Substitutions in a minibinder against the arginine repressor

The target was the arginine repressor from Bacillota.

Target sequence: MKKEKRLDLILTAIQENNFNKKQQIVDYMMRHFGVYYSLTTISRDLQELDVYKIPVENNKYIYKKMNKNKQLDARKHLEAYRDEILKITIIKNYVLIKTSPGFAQSIGYYIDQLQIKEIIGTIGGNDALMVLTASSEMAQYVYYQLFHTAVETQN

Starting binder sequence: QNLTAEEVRAIAPDPVAEIEAKGLELTGGQSVEIDGDEVVFVYFFDPKEDKERVFTYNQNTKIFKPFKPV

Predicted starting complex, target first:
């Protein structure tokens, strides 16, 4: 099966189902299309498709393709990820964010969608995300922007 | 780690009182480790300008200073 067709089938599967494990996607592709995929192949395809684990109701997460118009949505998703952020440490010009296993790349995606100009870049692993800034002062500013609730005027 | 106004006042009573004397209202804070020190972001509401004022209090050095979110 050609890669382009494989990617289209995976997107269709994701849109029609609430998967929270890669093995569920592998099993679905075998059952419905008769095609075997390795977990490594699924992982690579999900990254190429911009598919990430996203919070839904009742503390559940599902695989979903990211939407195009996202800053407000990214703020809401980062708030939903609050329980998966375990520790934040500022070291010089870095903000180190420790997460529950499997959440660092999703959190990094939503941080990138905020388009905070003081963030030079992010690198995410499985359970840690490093946010690079230009200085200690900028790292503190980025921490403030990401993690404090702004004071809202009452109407 | 989110901190209530009561918790922040317990951590930095004199700095908080000084700012409150200027008419600002303590709303809370957040603690974070910065370069090995325990630092508290301290949030005030300025009713005259209808905006937030932010300070940092370093619990290790006792330095309390304005933080300018640019």

All structures and binding outcomes described here were predicted by computer rather than measured.

The first trial made the substitution Asn2Arg in the binder's first strand, and the variant was predicted to bind about as well as the starting design. Asn2 had only grazed the target's Arg82. The arginine formed a salt bridge with the target's Glu79 and a hydrogen bond to Thr149, but it also lay against Arg82, where repulsion between like charges may have cancelled the gain. The starting design remained the running best.

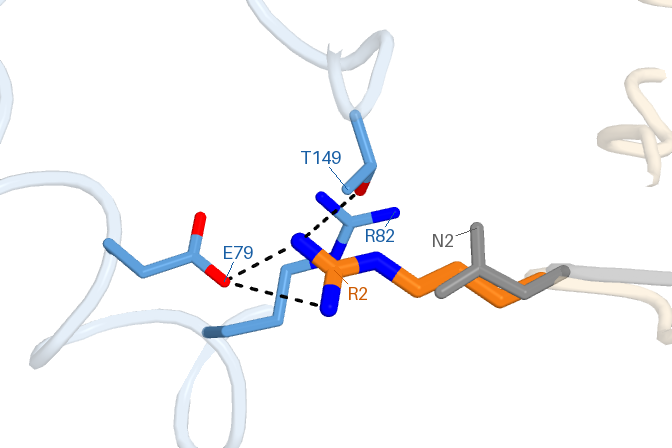
Asn2Arg, with the old side chain in gray, the new one in orange and the target's Glu79, Arg82 and Thr149 in blue. Here and below, any dashes link polar atoms that lie close in one sampled model; the text follows the consensus of the predictions, so the two can differ.

With Ile34Arg, in the second strand, the binder ranked far below the running best in predicted binding. Ile34 had rested against the target's Ile90 and Gln140, between a strand and a helix. The variant could not be placed on the target with confidence, so a poor fit for the long, charged side chain is only an inference.

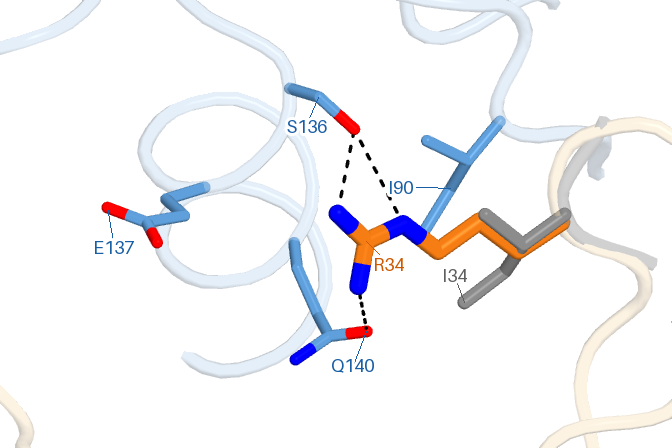
Ile34Arg beside the target's Ile90, Ser136, Glu137 and Gln140.

Introducing Asp35Glu in the adjoining loop gave looser predicted binding. Both residues made a backbone hydrogen bond with the target's Ile90 and bonded to the backbone of Lys92, and the glutamate also leaned on Ile91. The contacts did not explain the loss.

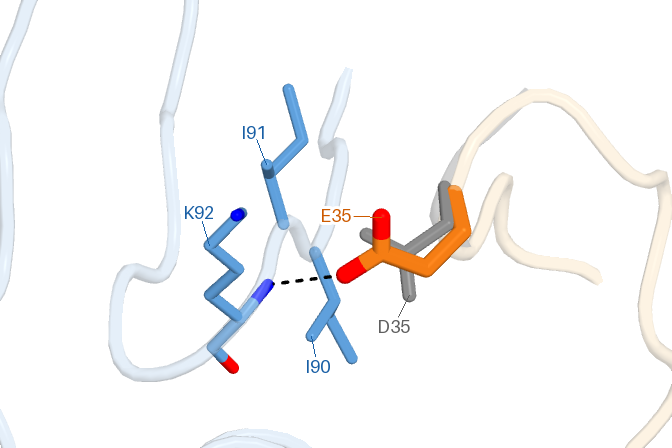
Asp35Glu near the target's Ile90, Ile91 and Lys92, with the old binder laid onto the new pose.

The Phe67Leu variant, altered in the binder's C-terminal loop, was predicted to be about as good a binder as the running best. Leucine touched the same target helix residues as phenylalanine, Gln140, Tyr141 and Tyr144, suggesting that an aromatic ring was dispensable here. Elsewhere, the binder's Phe41 gained contact with Gln140, while its Val32 lost the target's Ile88. The running best was unchanged.

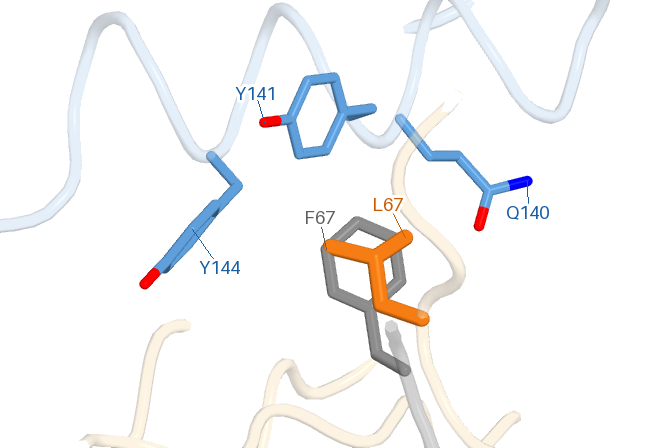
Phe67Leu beside the target's Gln140, Tyr141 and Tyr144.

With Ile34Asn and Val70Trp together, predicted binding ranked alongside the running best, and the pair was set aside. Asn34 kept contact with the target's Ile90 but not Gln140, which the binder's Phe41 picked up. Val70 had hydrogen-bonded through its backbone to the target's Tyr141, whereas Trp70 found no lasting partner. Position 34 could apparently accept a polar residue of similar size to isoleucine, at least in this pairing.

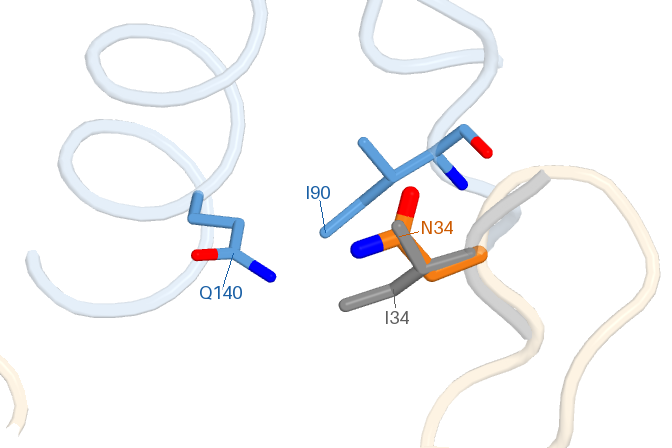
Ile34Asn with the target's Ile90 and Gln140.

Introducing Lys68Pro and Pro69Phe in the C-terminal loop gave tighter predicted binding. Neither residue at position 68 held a steady contact. Pro69 had lain against the target's Tyr141 and Tyr144, whereas Phe69 spread across Glu137, Met138 and Tyr141, and the binder's Val70 now met Tyr144. The ring may have covered more of the helix while the relocated proline shaped the loop, but the trial did not separate their effects. Both substitutions entered the running best.

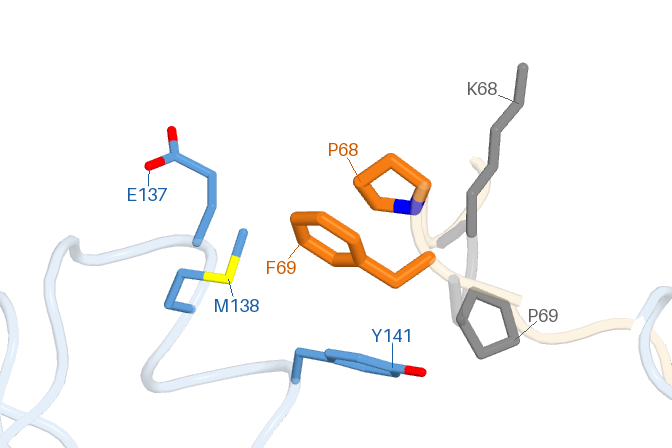
Lys68Pro and Pro69Phe near the target's Glu137, Met138 and Tyr141, with the old binder laid onto the new pose.

The variant carrying Gln30Ser and Val70Ile was modelled as about as good a binder as the running best. In the second strand, Ser30 exchanged a hydrogen bond to the backbone of the target's Phe147 for one to Tyr143, which the backbone of the binder's Ser31 also engaged. Ile70 sat on the target's Tyr144 as valine had. These looked like even trades, and neither was kept.

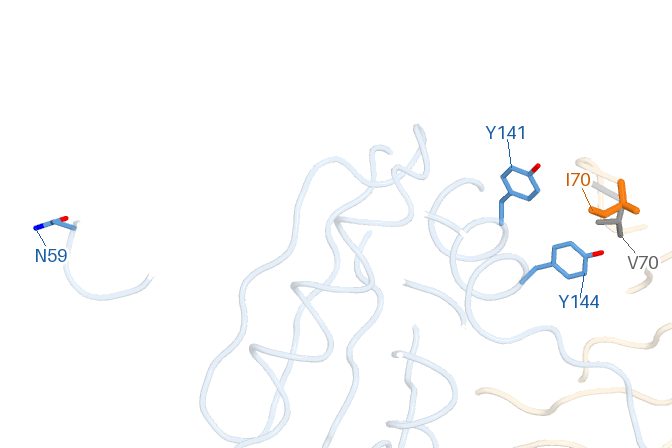
Val70Ile with the target's Asn59, Tyr141 and Tyr144.

With Glu52Asp, in the fourth strand, the binder fell below the running best in predicted binding. Glu52 had hydrogen-bonded to the target's Tyr144 and His148 and rested against the histidine. Aspartate only brushed His148. It carries the same charge on a side chain one carbon shorter, so reach was probably what mattered.

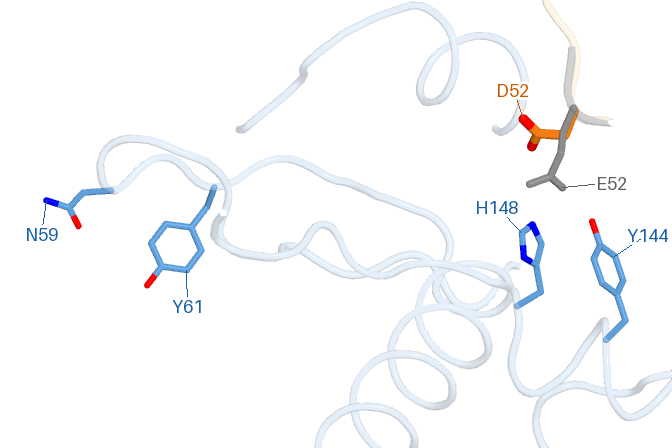
Glu52Asp with the target's Asn59, Tyr61, Tyr144 and His148.

Introducing Val32Tyr and Phe69Val gave much looser predicted binding. In the second strand, Tyr32 kept the target's Ile90 and Tyr143, lost Ile88 and added a hydrogen bond to Gln140, while the binder's Gln30 switched from Phe147 to Tyr143. Val69 gave up the target's Glu137, Met138 and Tyr141 for Tyr144, which the binder's Val70 no longer touched. Crowding at position 32, lost coverage at position 69, or both could have been responsible.

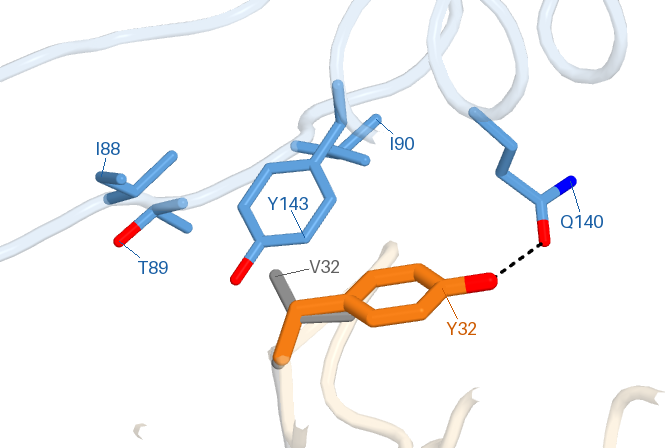
Val32Tyr among the target's Ile88, Thr89, Ile90, Gln140 and Tyr143.

The Phe69Gln variant was predicted to be a worse binder than the running best. Glutamine hydrogen-bonded to the target's Tyr144 but left the patch formed by Glu137, Met138 and Tyr141, and the binder's Val70 again lost Tyr144. As a lone substitution, it suggested that a polar bond was a poor replacement for nonpolar packing at position 69.

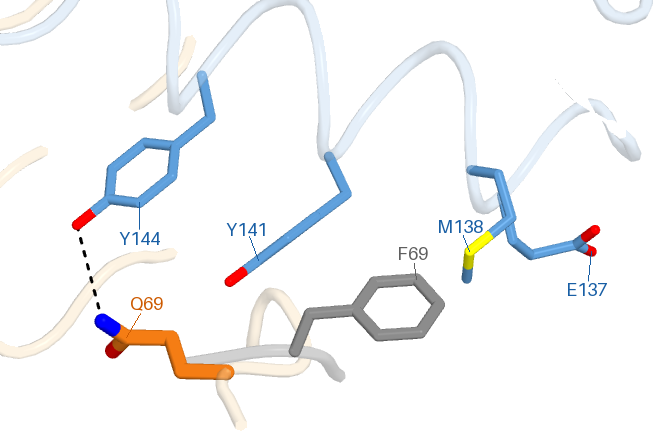
Phe69Gln with the target's Glu137, Met138, Tyr141 and Tyr144.

With Phe67Leu, now tried next to Pro68 and Phe69, the binder ranked above the running best in predicted binding. Leu67 kept the target's Gln140 and Tyr144 and released Tyr141. Around it, the binder's Phe41, Pro68 and Val70 gained contact with the target's Gln140, Glu137 and Tyr141, respectively. The smaller side chain may have let the remodelled loop settle against the helix, which would explain why the same substitution had been neutral in the original loop. Leu67 was carried forward.

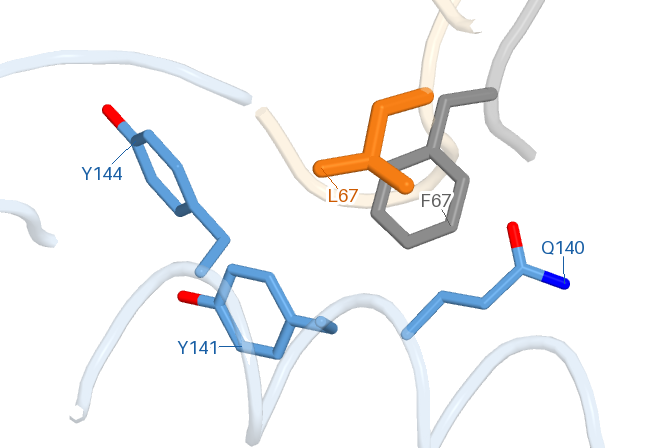
Phe67Leu against the target's Gln140, Tyr141 and Tyr144.

Introducing Ile34His and Val54Lys loosened predicted binding greatly. Ile34 had contacted the target's Ile90 and Gln140, and Val54, in the binder's fourth strand, had contacted the target's Tyr144. No reliable bound arrangement emerged for the variant. Burying a polar ring or a charge in place of these hydrophobic side chains could have been costly, but neither substitution could be blamed alone.

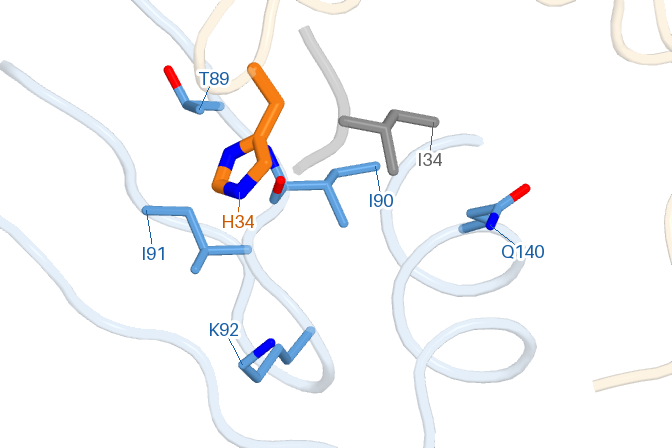
Ile34His near the target's Thr89, Ile90, Ile91, Lys92 and Gln140, with the variant laid onto the earlier design's pose.

The Asp35Tyr variant was computed to be a far worse binder than the running best. Tyrosine preserved the hydrogen bonds to the target's backbone at Ile90 and Lys92 and added packing against Ile91 and Lys92. The binder's Glu33 gained a salt bridge with the target's Lys87, while its Phe69 lost the target's Glu137. These changes did not readily account for so large a drop.

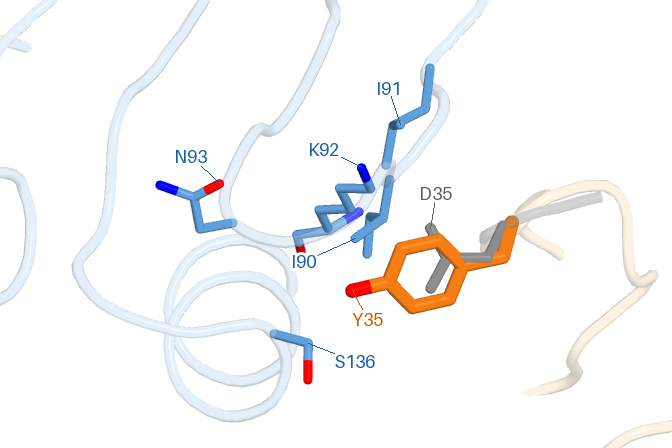
Asp35Tyr with the target's Ile90, Ile91, Lys92, Asn93 and Ser136.

With Gln30Ser and Phe69Ile, the binder stood about level with the running best in predicted binding. Ser30 again traded the target's Phe147 backbone for Tyr143. Ile69 touched only the target's Tyr141, and the binder's Val70 lost both Tyr141 and Tyr144. Nonpolar contact with Tyr141 may have been enough at position 69, or the serine may have compensated. The pair was not retained.

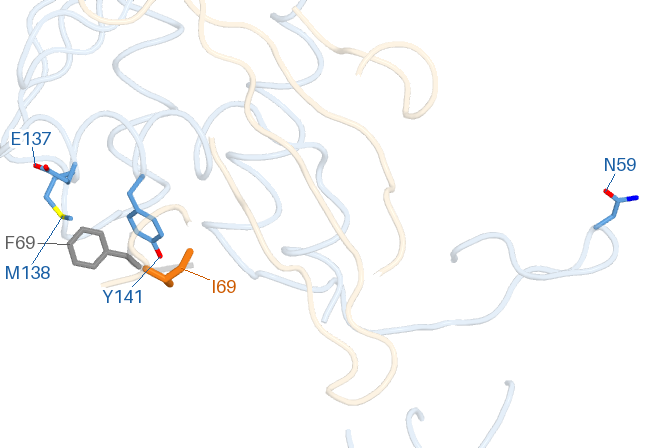
Phe69Ile with the target's Asn59, Glu137, Met138 and Tyr141.

Introducing Lys51Arg in the fourth strand left predicted binding steady. Neither side chain engaged the target consistently and the positive charge was preserved, so the interface probably registered little difference. The running best kept Lys51.

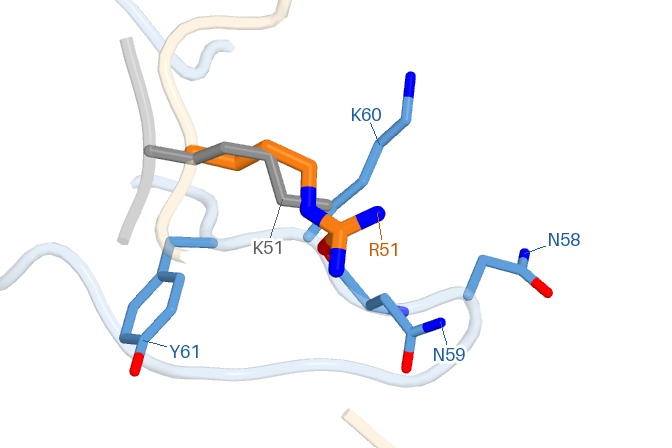
Lys51Arg with the target's Asn58, Asn59, Lys60 and Tyr61.

The Phe41Tyr variant, altered in the third strand, was predicted to be a better binder than the running best. The ring stayed against the target's Gln140, Tyr143 and Tyr144, and a hydrogen bond formed to the backbone of Gln140. The added hydroxyl most likely supplied a polar anchor at no cost in packing. Tyr41 was carried forward.

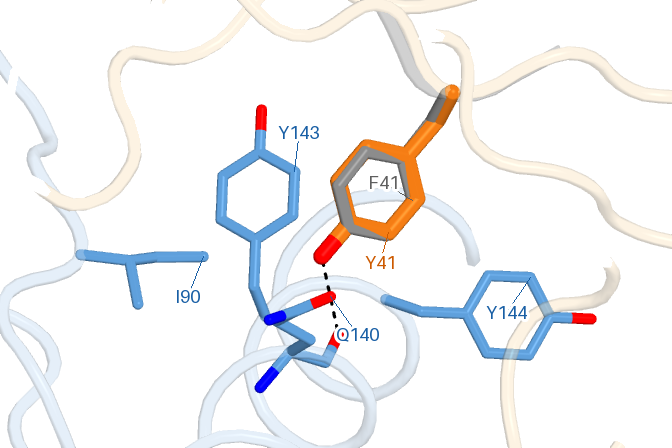
Phe41Tyr among the target's Ile90, Gln140, Tyr143 and Tyr144.

With Asp35Tyr, repeated in the presence of Tyr41, the binder ranked far below the running best in predicted binding. Tyr35 kept the backbone pairing with the target's Ile90 and lay against Ile91, but this time lost the bond to Lys92. The salt bridge from the binder's Glu33 to the target's Lys87 reappeared. The earlier tyrosine variant had dropped sharply with the Lys92 bond intact, so a broader preference seemed likelier: a short acidic residue may suit this loop, with glutamate missing on length and tyrosine on both size and charge.

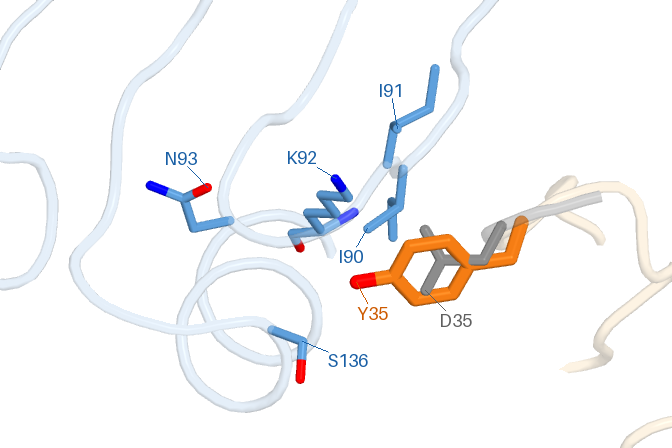
Asp35Tyr beside the target's Ile90, Ile91, Lys92, Asn93 and Ser136.

The best design overall carried Phe41Tyr, Phe67Leu, Lys68Pro and Pro69Phe. It was predicted to bind far better than the starting design, and its interface was modelled with confidence.

Final binder sequence: QNLTAEEVRAIAPDPVAEIEAKGLELTGGQSVEIDGDEVVYVYFFDPKEDKERVFTYNQNTKIFKPLPFV

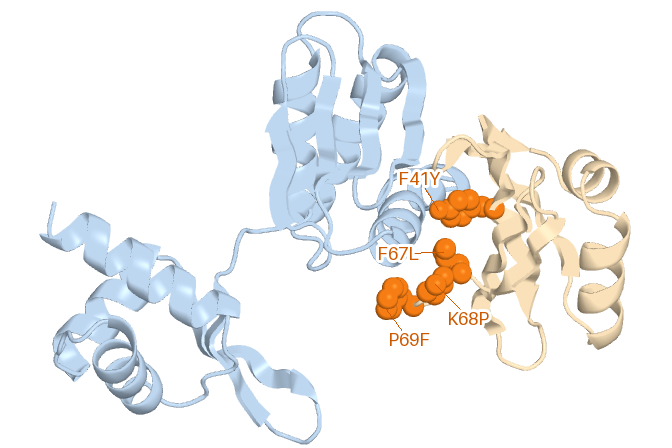
The final complex, with the target in pale blue, the binder in pale orange and the side chains that differ from the start as orange spheres.

The predictions favored a binder that engaged both the target's strand around Ile90 and its helix from Glu137 to His148. On the strand side, the binder's Glu33 and Asp35 paired with the Ile90 backbone, while the compact Val32 and Ile34 supplied packing. Aspartate was preferred at position 35, even though larger residues added contacts. Arginine at position 34 was strongly disfavored, while asparagine was tolerated within a pair. Tyr32, His34 and Lys54 deserve caution, though each appeared only alongside another substitution.

Along the helix, the predictions favored surrounding the target's Tyr144 with the binder's Tyr41, Tyr43, Glu52, Val54, Leu67 and Val70, of which Tyr43 was never varied. Position 41 did best with a ring that could also hydrogen-bond, and position 52 with an acid long enough to reach the target's Tyr144 and His148. In the binder's C-terminal loop, leucine was preferred at position 67 once Pro68 and Phe69 were present, and position 69 favored a sizeable hydrophobic side chain over glutamine. The substitutions tried at binder positions 2, 30, 51 and 70, alone or in pairs, brought no predicted gain.